The target was ribonuclease VapC from Omnitrophica bacterium.

Target sequence: MIVLDTHVLIWLALIPGNLSKTASARISEESLAISAIAFLEIGHLLRKGRLKISATLTEFVNSLIETYEIEVIPLTPEIVEISIALLPEVNADPADRIIAASAIYLNAPLVTKDKNLRKAKIVSTVW

Starting binder, a nanobody numbered sequentially along its chain: QVQLVESGGGLVQPGRSLRLSCAASGYAVSELNMAWYRQAPGKQRELVASILWTGRIKYADSVKGRFTISRDNGKNTVYLQMNSLKPEDTAVYYCNVYFTEYWGQGTQVTVSS

Computed backbone of the complex, before any changes:
């Protein structure tokens, strides 16, 4: 199992060619998971006009989950506790911390291009 | 910007075959999720087949065993081989970059005795 960050999920849907060779190989070989908080992030991108799609948020997300057989990880108290305990000096926003905490909770790698997460070694990353 | 041009539609008798082509430019089809949709008169557009960037293929139940989606990365083209055509397959067929707003203009397929 591997956990996708929000931007990786968006690239997987819209422009898979933006994925690294390593990320592409792992996504093709493994079961996929995503934090439910990623849906909030997608909603904000749509509202701000930074993401443009032909469907509603619900249609887009449900189609992705079905197409790629993605497991949705809920926001649990255990995941929130991990997110609070993460390195605050990294200055990750709450959604990024929850996504990282979800990967830590599952003992699963996080697929992310984010340089700060990849350098911080707080979670196993793939890129 | 991705541009898509469909071709290969026409009028054919039931039981015959057609091969549709979707020539893409502006991006490699091997790096995209590609789909064929169709729209019959008075009906909503429906997914016929998809081929993911991984090569994973899915078909609508109504065309399974009769239609085959494929791609030729060297020609940057996606194909829909349509065998054993039925009057119910009559529609405008559209190529689409799956999940996106990038559509071709469509090609008419008419199956009539």
């Amino acid at each position: 199992m591997i956990v996708l960050d929000t931007h990786v999920l968006i690239w997987l849907a819209l422009i898979p060619g933006n994925l690294s060779k390593t990320a592409s190989a792992r996504i093709s070989e493994e079961s996929l998971a995503i934090s439910a908080i990623a849906f909030l992030e997608i909603g904000h991108l749509l509202r701000k006009g930074r993401l443009k799609i032909s469907a509603t948020l619900t249609e887009f997300v449900n189609s992705l989950i079905e197409t790629y057989e993605i497991e949705v990880i809920p926001l649990t108290p255990e995941i929130v506790e991990i997110s609070i305990a993460l390195l605050p000096e990294v200055n990750a926003d709450p959604a990024d911390r929850i996504i990282a905490a979800s990967a830590i909770y599952l003992n699963a790698p996080l697929v992310t291009k984010d340089k700060n997460l990849r350098k911080a070694k707080i979670v196993s990353t793939v890129w | 910007q991705v541009q898509l041009v469909e071709s290969g539609g026409g009028l054919v008798q039931p039981g015959r075959s057609l091969r549709l082509s979707c020539a893409a430019s502006g991006y490699a089809v091997s790096e995209l999720n590609m789909a064929w949709y169709r729209q019959a008169p008075g009906k909503q557009r429906e997914l016929v087949a998809s081929i993911l960037w991984t090569g994973r293929i899915k078909y609508a139940d109504s065309v399974k065993g009769r239609f085959t989606i494929s791609r030729d990365n060297g020609k940057n083209t996606v194909y829909l081989q349509m065998n054993s055509l039925k009057p119910e397959d009559t529609a405008v067929y559209y190529c689409n970059v799956y999940f996106t707003e990038y559509w071709g203009q469509g090609t008419q397929v008419t199956v009539s005795s």

All structures and binding outcomes here came from prediction, not from measurement.

## Step 1: W53Y and E101D

Following the binder mutations W53Y and E101D, predicted affinity increased over the starting design. In CDR2, W53 had packed against target L12, P16, L19 and S24 and hydrogen-bonded to Y68. The smaller tyrosine lay against target L12, P16 and Y68 and hydrogen-bonded to S24, plausibly suiting this partly polar surface. In CDR3, the shorter D101 kept target S54 but lost target I53. Neither mutation was tested alone, and both were carried forward.

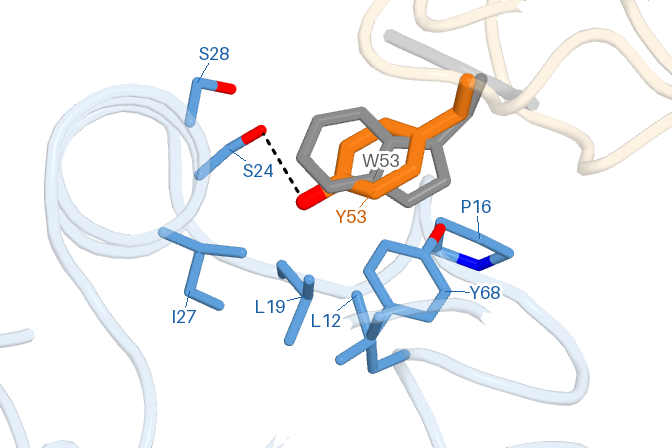
W53Y, with the old side chain gray, the new one orange, and target residues including L12, P16, S24 and Y68 blue. Throughout, dashed lines are the polar contacts of just the one model drawn; the text goes by what most predictions agree on, which may be fewer bonds.

## Step 2: Y27N and Y53R

For the Y27N and Y53R variant, modelled binding strength shrank sharply. Binder Y27 had rested on target I15, and Y53 on L12, P16 and Y68. The variant could not be placed reliably, so its contacts were unknown, but a charged, flexible arginine may have been a poor substitute for the ring.

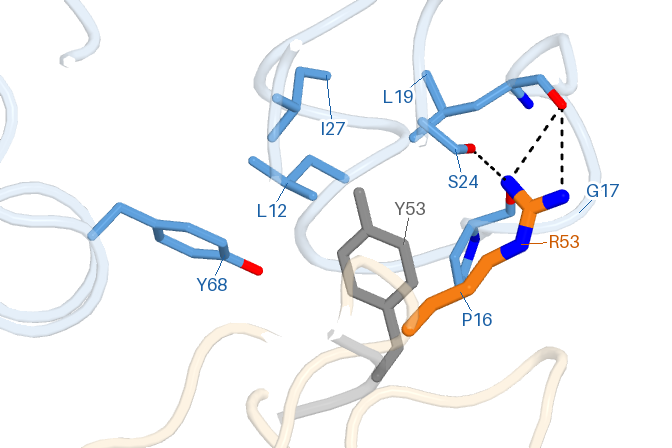
Y53R beside target L12, P16, S24 and Y68.

## Step 3: E31V and F99L

Carrying E31V and F99L, the binder was predicted to engage the target far less readily. Its E31 had made a backbone hydrogen bond with target G17, while F99 had nestled among target A13, S63, L64, T67 and Y68. No trustworthy complex emerged. Leucine, though hydrophobic, perhaps lacked the breadth to cover that helical patch.

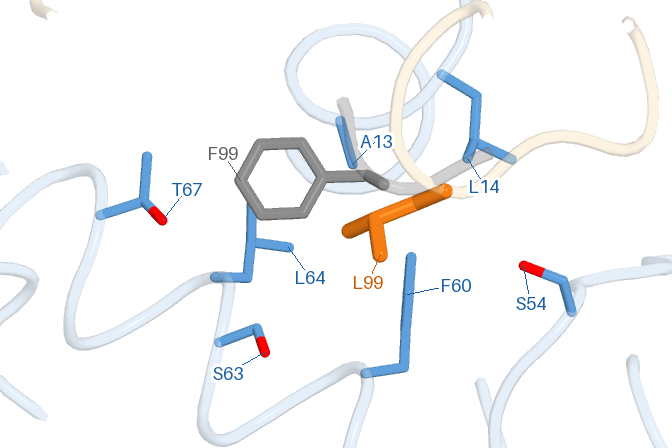
F99L near target A13, S63, L64 and T67.

## Step 4: Y53K and F99Y

Next came Y53K with F99Y, and the prediction was greatly reduced binding. The model settled on no clear arrangement. Lysine removed the ring that had met target L12, P16 and Y68, while tyrosine added a hydroxyl that might have been costly to bury near target A13 and L64. Either could have caused the loss.

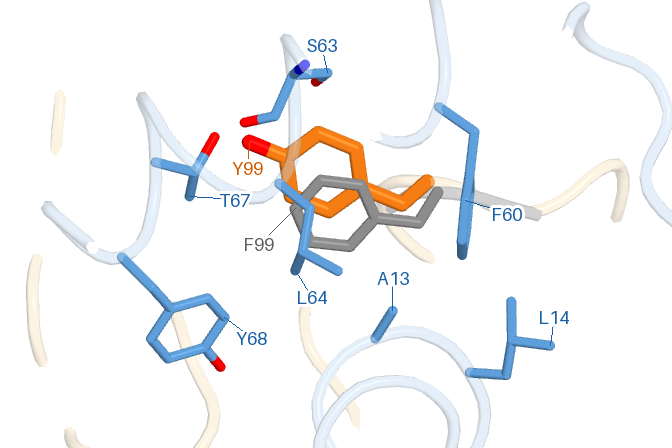
F99Y laid onto the earlier design's pose, with target A13, L64, T67 and Y68.

## Step 5: L32V and F99L

Against the best design so far, the L32V and F99L variant ranked far lower for predicted binding. Binder L32 had only grazed target L14 and P16, and the variant's placement was uncertain. Suspicion fell on F99L, which had now accompanied two large losses, although it was never isolated.

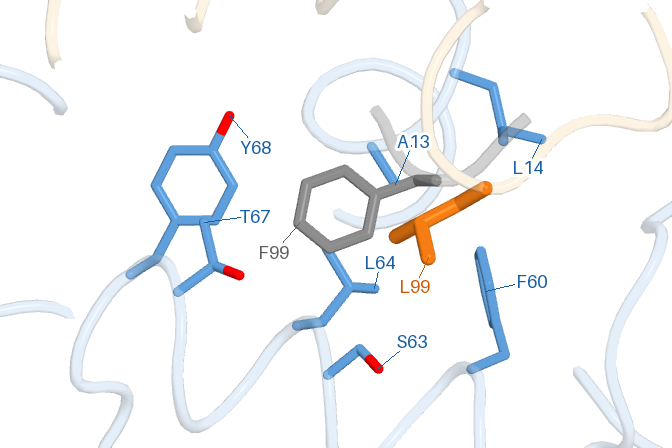
F99L among target A13, S63, L64 and Y68.

## Step 6: T54I and I57K

With T54I and I57K, computed binding came out stronger than for the best design so far. Binder T54 had scarcely reached target S28, whereas isoleucine packed against both S28 and Y68. Binder position 57 had no steady contact before or after, so added hydrophobic packing was the likelier explanation.

Nearby, binder Y53 traded packing on target L12 and Y68 for S24, and binder K58 gained a salt bridge to target E69. Both mutations were kept.

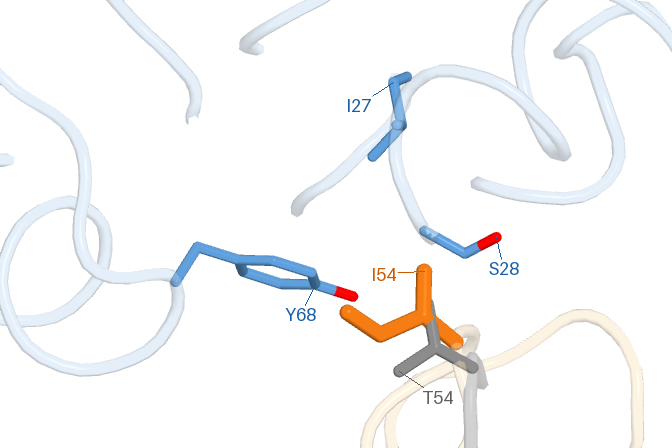
T54I beside target I27, S28 and Y68.

## Step 7: N33G and F99Y

Following N33G and F99Y, predicted affinity fell steeply. Binder N33 had hydrogen-bonded to target Y68 and to the backbone of L12 and A13. Glycine had no side chain to offer those partners, but with F99 also altered and no dependable structure, the cause could not be pinned down.

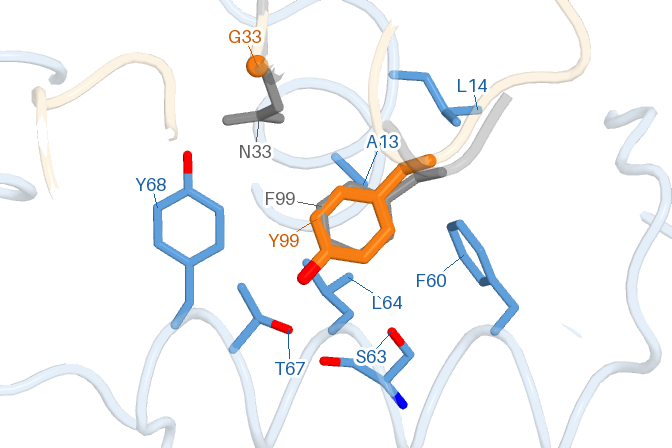
F99Y and N33G laid onto the earlier design's pose, with target A13, L64 and Y68.

## Step 8: K58R and T100E

For the K58R and T100E variant, expected binding strength dropped markedly. R58 exchanged the salt bridge with target E69 for hydrogen bonds to the backbone of E66 and T67. E100 pressed against target L14, which threonine had only brushed, and binder E31 lost its hold on target G17. A charge beside leucine and the missing salt bridge were both plausible costs.

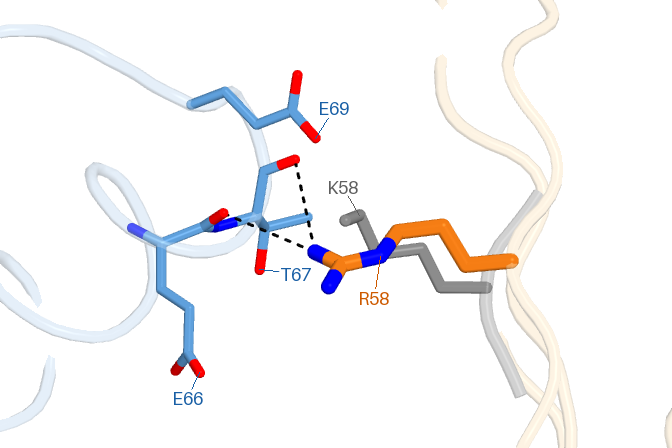
K58R with target E66, T67 and E69.

## Step 9: Y27W and L52G

Given Y27W and L52G, the nanobody was predicted to bind much less readily. Its Y27 had by then made only glancing contacts, whereas L52 had leaned on target T67 and Y68. The new interface was unresolved, but glycine probably left a gap and loosened CDR2.

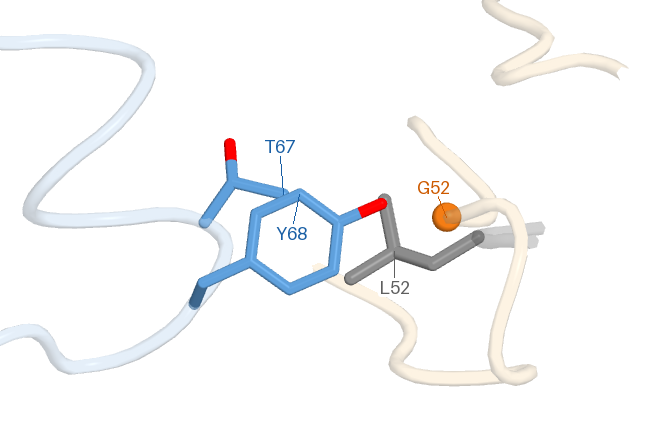
L52G beside target T67 and Y68.

## Step 10: T100N

T100N was tried alone, and predicted binding was essentially unchanged. Threonine had skimmed target L14, and asparagine skimmed A13 and L14, suggesting a peripheral position that accepted either small, neutral side chain. The binder kept T100.

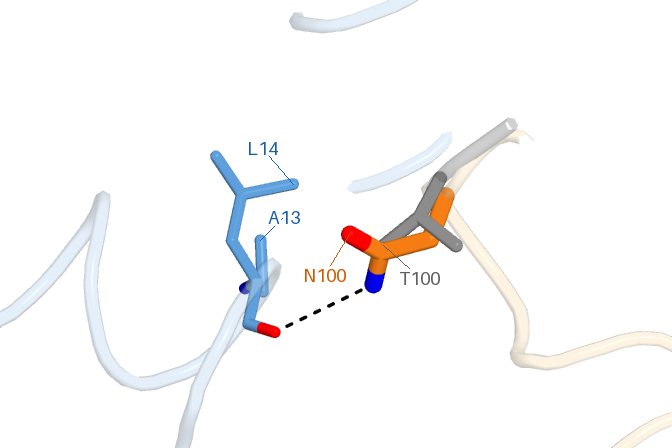
T100N near target A13 and L14.

## Step 11: K58R and D101T

Compared with the best design so far, the K58R and D101T variant ranked lower for modelled binding. This time R58 kept the salt bridge to target E69 and added a hydrogen bond to the E66 backbone, while T101 still met target S54. Further contacts appeared elsewhere, so the contacts did not explain the decline.

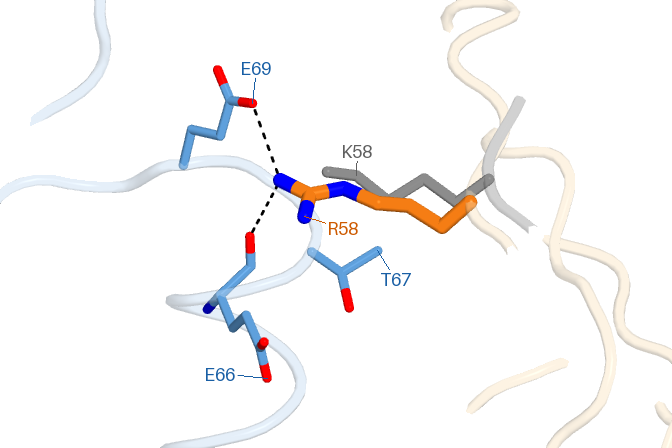
K58R alongside target E66, T67 and E69.

## Step 12: Y53F and F99V

With Y53F and F99V, predicted binding came out far weaker. No convincing binding mode was found. Y53F removed the hydroxyl from a residue that had hydrogen-bonded to target S24, and valine was probably too short to span the patch from target A13 to Y68.

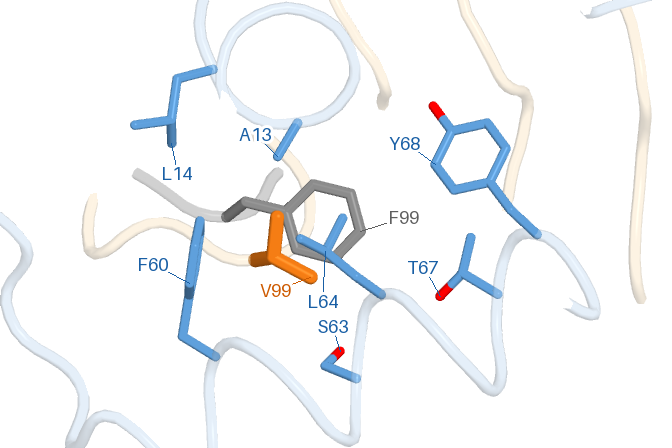
F99V among target A13, L64, T67 and Y68.

## Step 13: Y27E and N33Y

After Y27E and N33Y, computed affinity decreased greatly. The binder's position on the target became uncertain. Its Y27 had been marginal, so the likelier problem was a bulky ring where the compact N33 had reached the backbone of target L12 and A13.

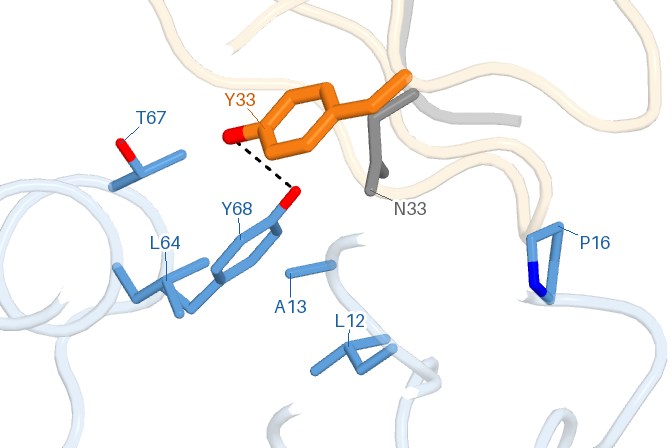
N33Y beside target L12, A13 and Y68.

## Step 14: Y53I and F99S

For the Y53I and F99S variant, predicted binding strength fell a long way. Two aromatic residues went at once, one from target P16 and S24 and the other from the patch around L64. No reliable structure resulted, but small, polar serine seemed especially ill suited to replace the phenylalanine's packing.

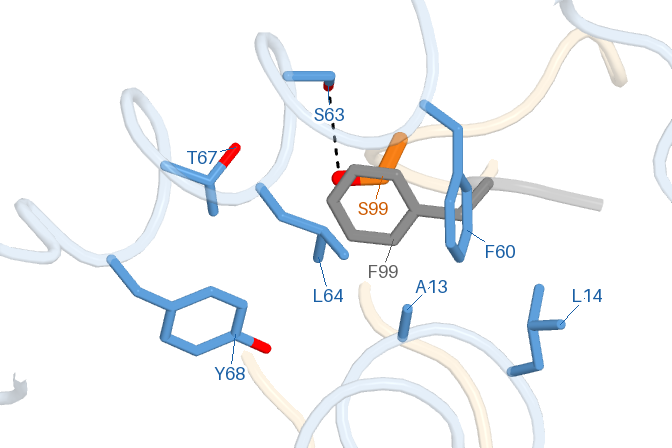
F99S near target A13, S63, L64 and Y68.

## Step 15: L52F and I54F

Bearing L52F and I54F, the binder was expected to bind far less readily. F54 reached more of the target than isoleucine had, adding L12, S24 and I27. However, binder residues 52 and 33 both lost contact with target Y68, and Y53 stopped packing against S24. The larger rings may have gained surface by disturbing more valuable interactions.

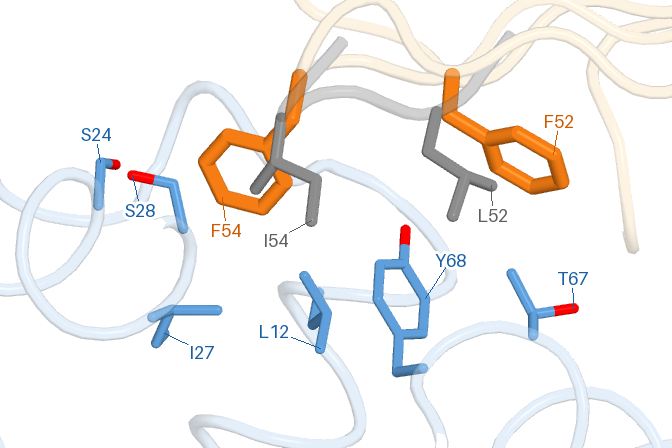
I54F and L52F with target L12, S24, S28, T67 and Y68.

## Step 16: N33V

N33V was examined alone, and the prediction was a severe loss of binding. Valine is close to asparagine in size, but its side chain could not hydrogen-bond to target L12, A13 or Y68. Although no credible complex was available to inspect, this isolated change implicated position 33 directly, most likely through those bonds.

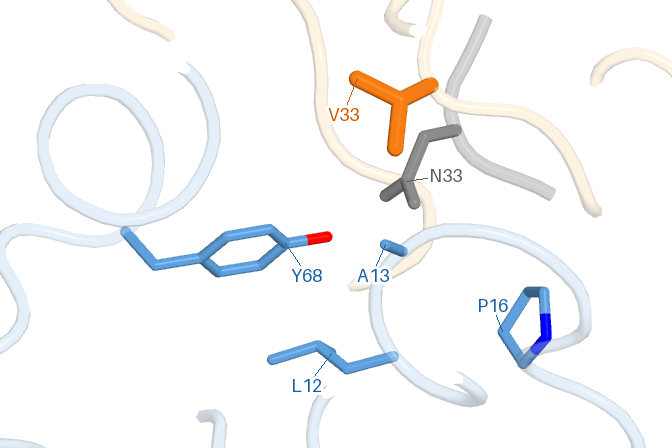
N33V near target L12, A13, P16 and Y68.

## Step 17: Y98I

Set against the best design so far, the Y98I variant ranked higher for predicted binding. Tyrosine had lain against target T67, while isoleucine made only faint contact with A13. Binder F99 now reached target F60, and D101 gained a backbone hydrogen bond with target S54, although binder E31 let go of target G17. The smaller residue may have let CDR3 settle more favorably, and the mutation was kept.

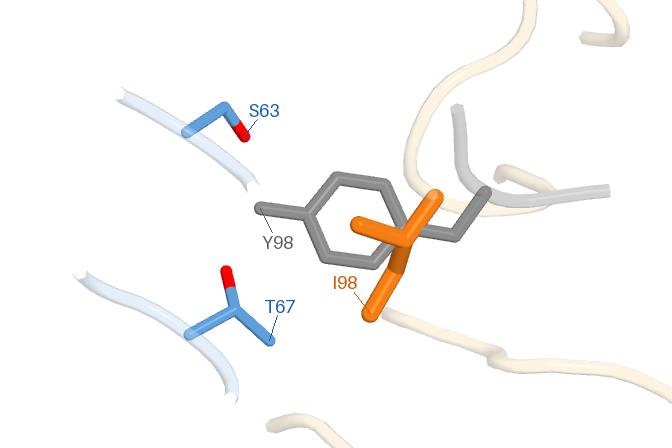
Y98I with target S63 and T67.

## What the target wanted

The best design overall combined W53Y, T54I, I57K, Y98I and E101D. Its predicted binding was far better than the starting design's, and its interface was modelled with confidence.

Final sequence: QVQLVESGGGLVQPGRSLRLSCAASGYAVSELNMAWYRQAPGKQRELVASILYIGRKKYADSVKGRFTISRDNGKNTVYLQMNSLKPEDTAVYYCNVIFTDYWGQGTQVTVSS

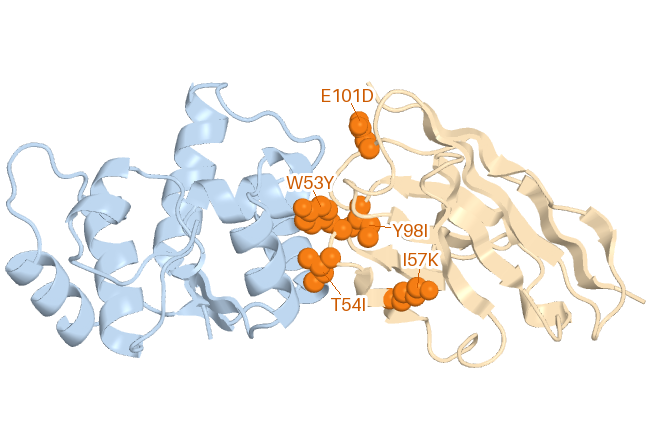
The final complex, with the target pale blue, the binder pale orange and side chains that differ from the start as orange spheres.

The predictions favored an interface built around target Y68, which binder N33, L52, I54 and F99 all touched. At position 33 they favored asparagine, a compact amide able to hydrogen-bond to the target backbone. At 99 they favored phenylalanine against target A13, F60 and L64: every replacement fared far worse, though always alongside another mutation.

In CDR2, the preferred combination was medium-sized aliphatic residues at 52 and 54 around a tyrosine that hydrogen-bonded to target S24, with lysine retained at 58. In CDR3, it was isoleucine over tyrosine at 98, a small neutral residue at 100, and aspartate at 101 against target S54.

The predictions argued against replacing N33 and, less directly, against variants with a positive charge at 53, glycine at 52, rings at both 52 and 54, arginine at 58 or glutamate at 100. Extra contacts alone did not ensure better predicted binding.